# Recognition of a pufferfish SCAN box protein by a minibinder

The surface that the binder covers on the SCAN box domain-containing protein of *Takifugu rubripes* is largely helical, with aliphatic side chains and tyrosines flanked by basic residues. The binder has 63 residues in three helices. All structures and binding outcomes described here are computed, not measured.

Target: WNTNNKCENRNWSYKQEKAFVALSPSEKLSYQCVKAAVLKAYELIPEHYRQRFRTWKKTEKQTHVDVARELISLCNRWCTAVGVKTFQELFDLVVLEQFKNIVPERIATYINEHQIKTAAQAAVLADEFVLTHKSFRDTSQRDYV

Starting binder: GAEERREVLLQAIYDVALEEFAPQPEDIPDLEDIAEVFSRQFGEDREVILEVLRAAAEAVARQ

Folding the sequences together gives this model.
Amino acid sequence: WNTNNKCENRNWSYKQEKAFVALSPSEKLSYQCVKAAVLKAYELIPEHYRQRFRTWKKTEKQTHVDVARELISLCNRWCTAVGVKTFQELFDLVVLEQFKNIVPERIATYINEHQIKTAAQAAVLADEFVLTHKSFRDTSQRDYV
Amino acid sequence: GAEERREVLLQAIYDVALEEFAPQPEDIPDLEDIAEVFSRQFGEDREVILEVLRAAAEAVARQ
Repeated sequence: WNTNNKCENRNWSYKQEKAFVALSPSEKLSYQCVKAAVLKAYELIPEHYRQRFRTWKKTEKQTHVDVARELISLCNRWCTAVGVKTFQELFDLVVLEQFKNIVPERIATYINEHQIKTAAQAAVLADEFVLTHKSFRDTSQRDYV
Repeated sequence: GAEERREVLLQAIYDVALEEFAPQPEDIPDLEDIAEVFSRQFGEDREVILEVLRAAAEAVARQ
């Protein structure tokens, strides 16, 4: 049943419908570029939840029960945003997390930009990054064993 | 101008939200979280983006 009679947020609905139809050809080309950027930003949502989960800090006003509640909520939202449906997918997510934790930050960032789902895929990207970024390889060599 | 670029952005946000929300409406992330991410990425007011996202979610719910 349609509830749009209230006109709440309907200003956008009317605007969206009329604005797109009225666009010139050059404005439609700009629209396609912006839409692509928005889609890429939407693909950052899983990483947004991951960062909030991984960097959560307890404040003095929170009990440990409060912290656990927030972490459970963030983890649920993270897994949902990634699309985790099975134990195997959760397992893969956990292993990928450890892989990202041990590689240099620039490599972890590169991995995050490619929306891969497993550590095996991440390892391929990491090796590719090293091969194609000679200055990184020369300046980031570390012998931590 | 700047107002036209803003309108193009909000239109694109609405359209992407429709396309991404429709296949699995039960898996839509919290709209406030999406708005925060988009505000950071595009420098637009979070509340304006949130209104657009709500409109898209409502449109999906009517399907």

Initially, binder helix 1 lies along target Tyr31, Val34, Lys35 and Val38, while helix 2 covers the stretch from target Ala37 to Arg52. Each mutant derives from the best design so far, and its mutations carry forward only where stated.

## 1. Asp30 to Glu, Phe38 to Tyr

With Asp30 to Glu and Phe38 to Tyr, predicted affinity is roughly retained. In helix 2, binder Tyr38 keeps the ring's contacts with target Val38, Ala41 and Tyr42 and adds a hydrogen bond to the target Val38 backbone. Binder residue 30 stays peripheral, and the binder shifts without net benefit.

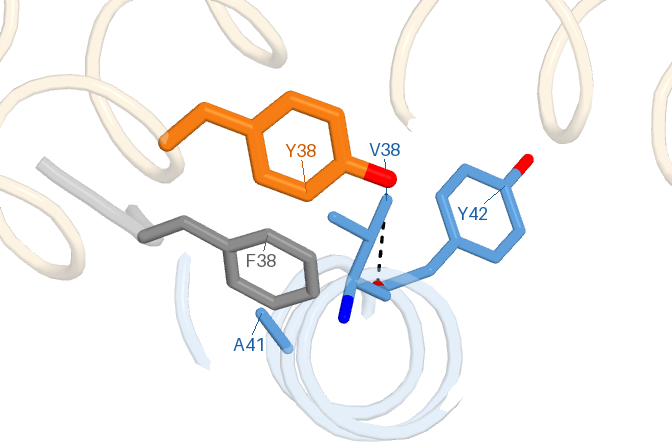
Phe38 to Tyr beside target Val38, Ala41 and Tyr42, with the old side chain gray, the new one orange and target residues blue. In every panel, a dashed line is a polar contact in that particular model; some don't hold up in repeat predictions, and the text doesn't count them.

## 2. Gln11 to Phe, Phe38 to Val, Glu51 to Gln

Introducing Gln11 to Phe, Phe38 to Val and Glu51 to Gln greatly decreases predicted affinity. Binder Phe11 gains target Phe20, but the small valine loses target Val38 and Ala41. This thinner central packing is a plausible cause, although it is not tested alone.

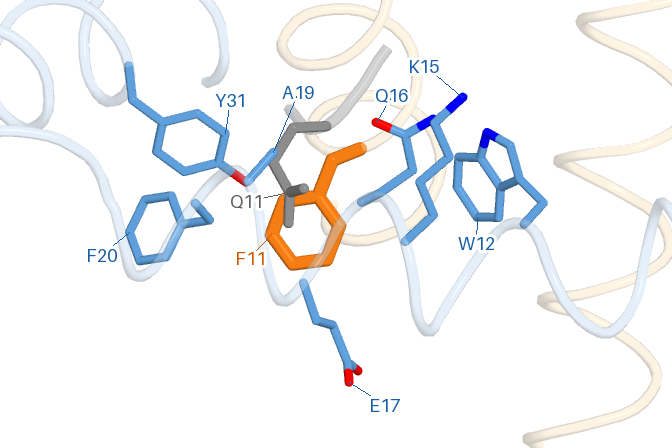
Gln11 to Phe near target Gln16, Phe20 and Tyr31.

## 3. Ala12 to Leu, Ile13 to Tyr, Phe38 to Glu, Glu51 to Ser

Should the binder carry Ala12 to Leu, Ile13 to Tyr, Phe38 to Glu and Glu51 to Ser, its affinity is expected to fall steeply. No reliable bound structure emerges. Leucine may crowd target Tyr31, Val34 and Lys35, where alanine fits, while binder Glu38 would bring charge into a nonpolar site.

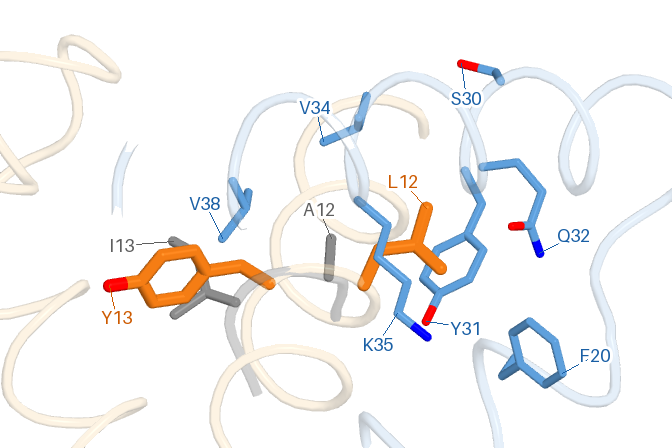
Ala12 to Leu and Ile13 to Tyr, overlaid on the earlier pose near target Tyr31, Val34, Lys35 and Val38.

## 4. Leu10 to Met, Ala12 to Tyr, Asp33 to Asn, Ile34 to Phe

Introduced into the best design so far, Leu10 to Met, Ala12 to Tyr, Asp33 to Asn and Ile34 to Phe produce a large predicted loss in binding. The binder's placement is uncertain. Bulk at its position 12 is again suspect, and neutral asparagine cannot keep aspartate's salt bridges to target Arg52 and Arg77.

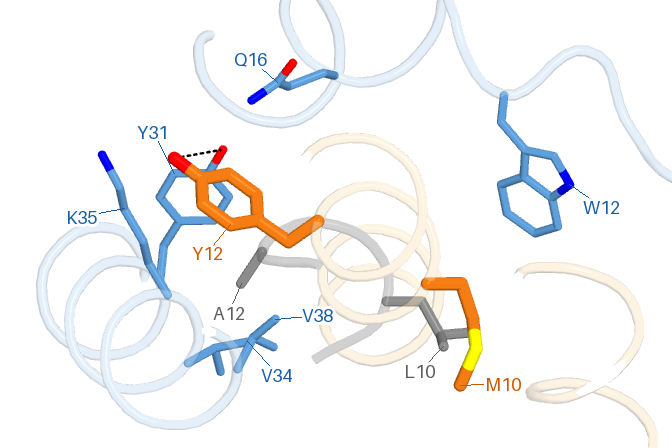
Ala12 to Tyr and Leu10 to Met near target Trp12, Tyr31, Val34 and Lys35.

## 5. Phe42 to Tyr, Val52 to Ile

With Phe42 to Tyr and Val52 to Ile, interaction is predicted to be disfavoured. Binder Tyr42 keeps target Val38 but loses Ala37 and Ala41, perhaps because its hydroxyl suits this nonpolar patch poorly. In helix 3, binder residue 52 touches target Trp12 either way.

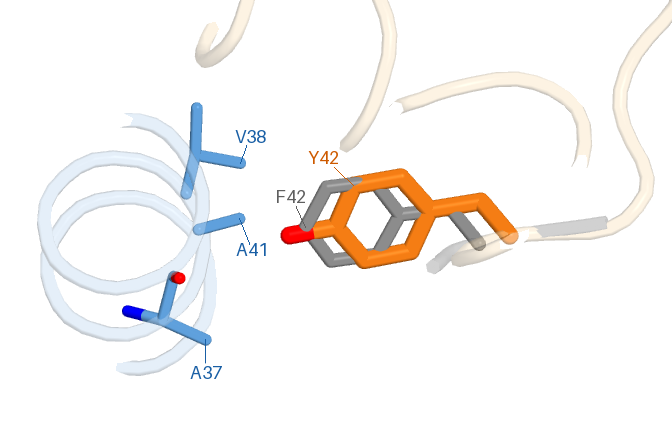
Phe42 to Tyr beside target Ala37, Val38 and Ala41.

## 6. Glu19 to Leu, Ile34 to Val, Arg62 to His

After Glu19 to Leu, Ile34 to Val and Arg62 to His, computed affinity is about the same. Leucine gives up a salt bridge to target Lys35, while valine still meets target Tyr42 and Ile45. A shift brings binder Arg5 against target Pro25, Lys28 and Leu29, possibly compensating.

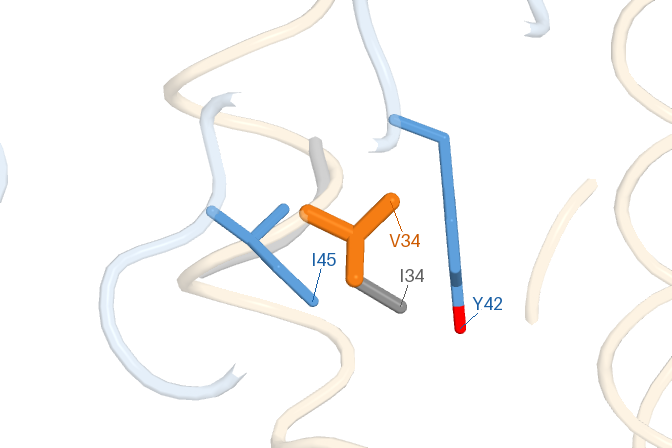
Ile34 to Val beside target Tyr42 and Ile45, with the old binder overlaid on the new pose.

## 7. Pro29 to Asp, Gln41 to Glu

Introducing Pro29 to Asp and Gln41 to Glu increases predicted affinity, and both carry forward. Binder residue 29 leaves target Ile45 and grazes Arg77, while binder residue 41 moves from target Ala41 to Leu44. Binder Asp30 gains a hydrogen bond to target Tyr49. A more acidic helix 2 may complement the target's arginines.

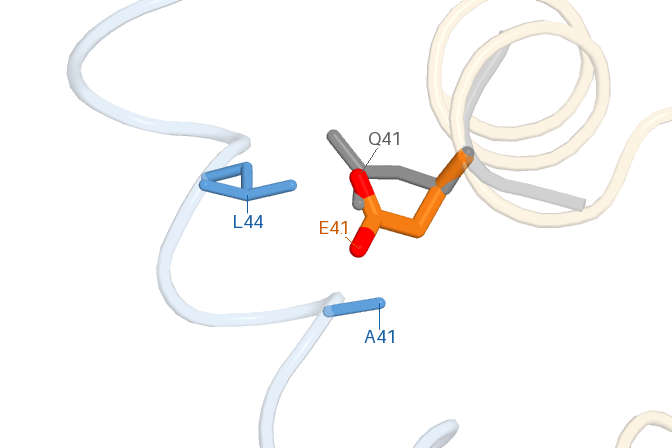
Gln41 to Glu beside target Ala41 and Leu44.

## 8. Phe21 to Tyr, Ile34 to Pro

Should the binder carry Phe21 to Tyr and Ile34 to Pro, its affinity is predicted to drop sharply. Both original residues rest on target Tyr42; the mutant has no dependable pose. Proline lacks a backbone amide hydrogen and probably disrupts helix 2.

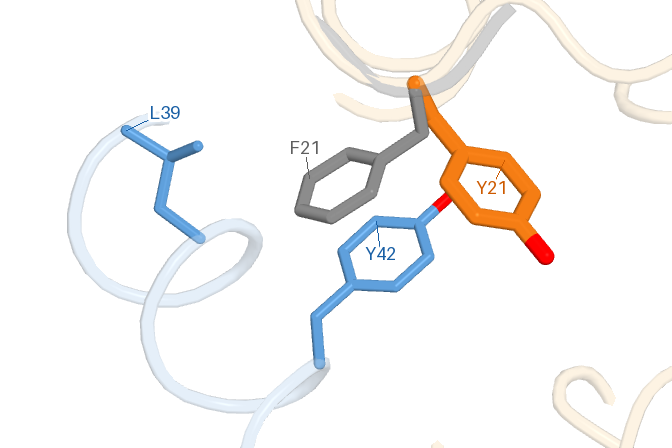
Phe21 to Tyr, overlaid on the earlier pose near target Leu39 and Tyr42.

## 9. Arg5 to Gln, Phe21 to Met, Asp30 to Glu

Introduced together, Arg5 to Gln, Phe21 to Met and Asp30 to Glu produce a predicted gain in binding and are kept. Where arginine has no stable contact, binder Gln5 hydrogen-bonds to the backbone of target Pro25 and lies against Lys28 and Leu29. Methionine retains target Tyr42, while glutamate loses the hydrogen bond to target Tyr49. In the shifted pose, binder Val8 and Leu9 reach target Leu29 and Phe20 respectively, suggesting a better seated helix 1.

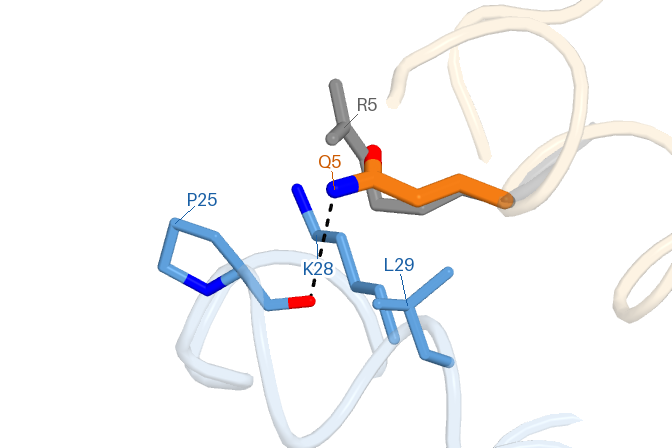
Arg5 to Gln beside target Pro25, Lys28 and Leu29, with the old binder overlaid on the new pose.

## 10. Gln5 to Arg, Met21 to Phe, Glu41 to Gln

Under the reversions Gln5 to Arg, Met21 to Phe and Glu41 to Gln, modelled binding is disfavoured. Binder residues 21 and 41 keep their partners, but Arg5 releases target Pro25, Lys28 and Leu29, and binder Val8 and Leu9 lose their recent gains. This points to the start of helix 1.

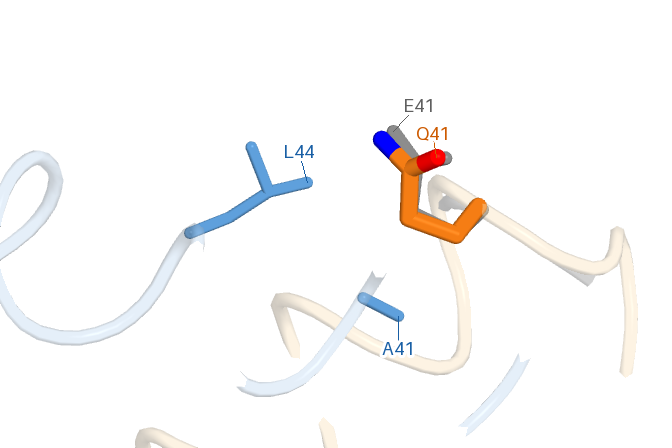
Glu41 to Gln beside target Ala41 and Leu44, with the old binder overlaid on the new pose.

## 11. Glu4 to Val, Asp33 to Val

With Glu4 to Val and Asp33 to Val, predicted affinity is essentially retained. Binder Val33 forfeits the hydrogen bond to target Tyr49 and the salt bridge to Arg52, but rests on target His48 and Tyr49. Binder Val4 meets target Leu29, so added packing may offset the polar losses.

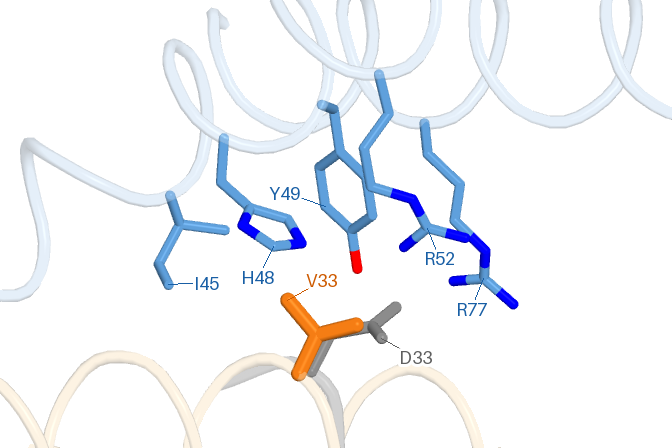
Asp33 to Val near target His48, Tyr49 and Arg52.

## 12. Gln5 to Arg, Asp29 to Pro

Introducing Gln5 to Arg and Asp29 to Pro decreases computed affinity. Binder residue 29 only brushes target Arg77 in either form, whereas Arg5 again loses target Pro25, Lys28 and Leu29. The repetition implicates position 5 without isolating it.

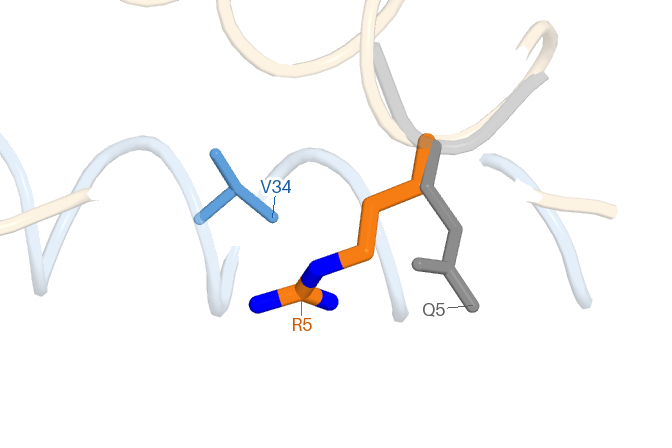
Gln5 to Arg with target Val34, the old binder overlaid on the new pose.

## 13. Asp15 to Trp, Asp27 to Glu, Phe38 to Ile, Glu41 to Met

Should the binder carry Asp15 to Trp, Asp27 to Glu, Phe38 to Ile and Glu41 to Met, its affinity is expected to fall greatly. No trustworthy complex results. Likely costs include aspartate's hydrogen bond to target Tyr31 and the ring spanning target Val38, Ala41 and Tyr42.

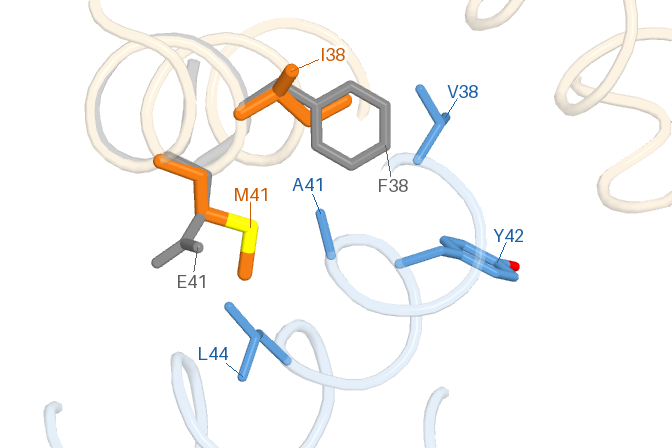
Glu41 to Met and Phe38 to Ile, overlaid on the earlier pose near target Val38, Ala41, Tyr42 and Leu44.

## 14. Leu9 to Tyr, Arg40 to Asp

Introduced into the best design so far, Leu9 to Tyr and Arg40 to Asp produce a predicted loss in binding. Binder Asp40 gains a salt bridge to target Lys18, but binder Tyr9 loses target Val34, and binder Gln5 loses its hydrogen bond. The larger ring may unseat helix 1.

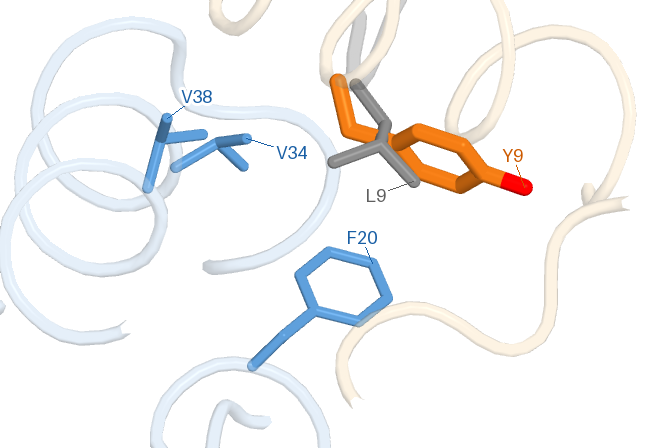
Leu9 to Tyr near target Phe20, Val34 and Val38.

## 15. Asp15 to Tyr, Met21 to Gln, Asp33 to Tyr, Phe42 to Met

With Asp15 to Tyr, Met21 to Gln, Asp33 to Tyr and Phe42 to Met, interaction is predicted to be strongly disfavoured. The binder cannot be placed with confidence. Bulky rings replace the acidic partners of target Tyr31 and Arg52, and the ring against target Phe20, Val38 and Ala41 disappears; any of these could contribute.

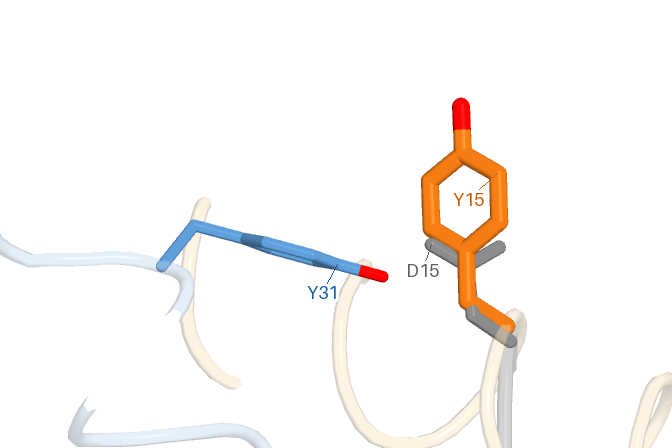
Asp15 to Tyr, overlaid on the earlier pose beside target Tyr31.

## 16. Gln5 to Met, Gln24 to Arg, Glu26 to His, Leu53 to Ile

After Gln5 to Met, Gln24 to Arg, Glu26 to His and Leu53 to Ile, predicted affinity is improved, and all four are kept. Binder Met5 gives up a hydrogen bond but lays its flexible, nonpolar chain across target Pro25, Lys28 and Leu29. In the loop, binder Arg24 newly engages target Thr80, hydrogen-bonding to its backbone. Either may explain the gain, since binder His26 only skims target Tyr42 and binder Ile53 has no lasting target contact.

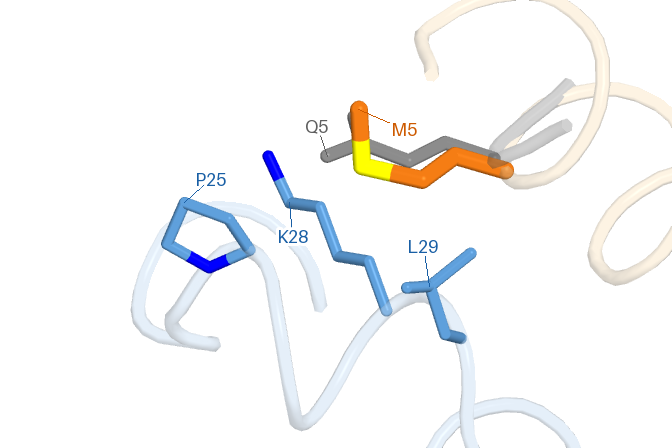
Gln5 to Met beside target Pro25, Lys28 and Leu29.

## 17. Met21 to Arg, Arg40 to Ser

Introducing Met21 to Arg and Arg40 to Ser decreases predicted affinity. Both positions are marginal before and after. Binder Glu20 loses target Tyr42, but the contacts otherwise explain little.

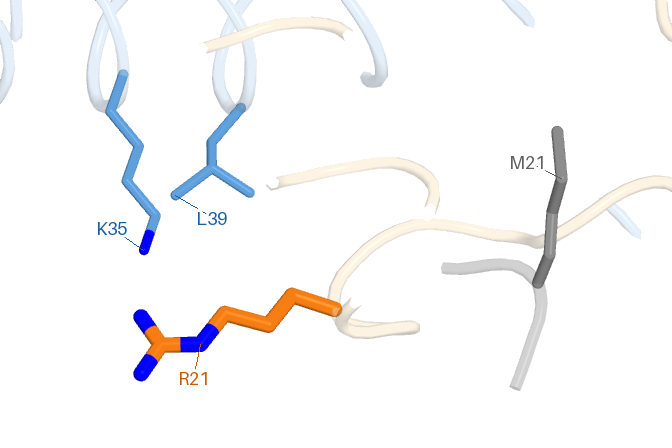
Met21 to Arg near target Lys35 and Leu39, with the old binder overlaid on the new pose.

## What the target wants from a binder

Mutant 16 is the best design overall, with predicted binding far better than at the start. It differs from the starting binder at Met5, Met21, Arg24, His26, Asp29, Glu30, Glu41 and Ile53.

Final binder: GAEEMREVLLQAIYDVALEEMAPRPHDIDELEDIAEVFSREFGEDREVILEVIRAAAEAVARQ

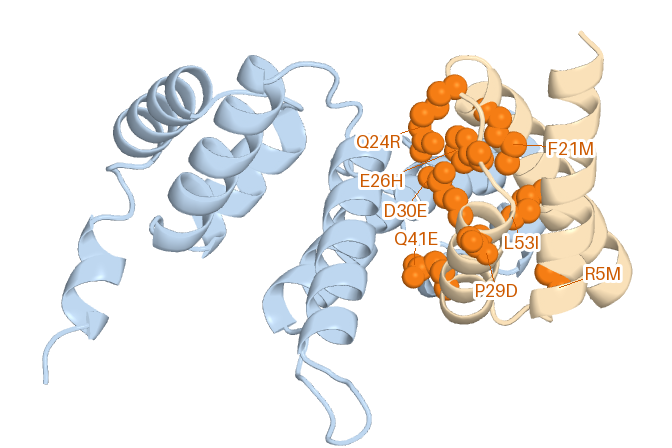
The final complex, with the target pale blue, the binder pale orange and side chains that differ from the start as orange spheres.

The predictions favour a nonpolar face on helix 1, with binder Val8, Leu9, Ala12, Ile13 and Val16 covering the surface around target Tyr31, Val34 and Val38. Methionine or glutamine at binder position 5 extends that face to target Pro25 and Leu29. On helix 2, they favour rings at binder positions 38 and 42 over target Val38 and Ala41, with phenylalanine or tyrosine at the first and phenylalanine at the second. Aliphatic binder residues 34 and 37 cover target Ile45.

Around this core, the favoured design pairs binder Asp15 with target Tyr31, binder Arg24 with target Thr80, and binder Asp27 and Asp29 with target Arg77. The salt bridges from binder Glu19 and Asp33 appear replaceable when packing is gained elsewhere.

The predictions argue against bulk at binder positions 9, 12 and 15, loss of the ring at 38, proline at 34 and a return to arginine at 5. Each of these cautions is inferred from mutations made in combination.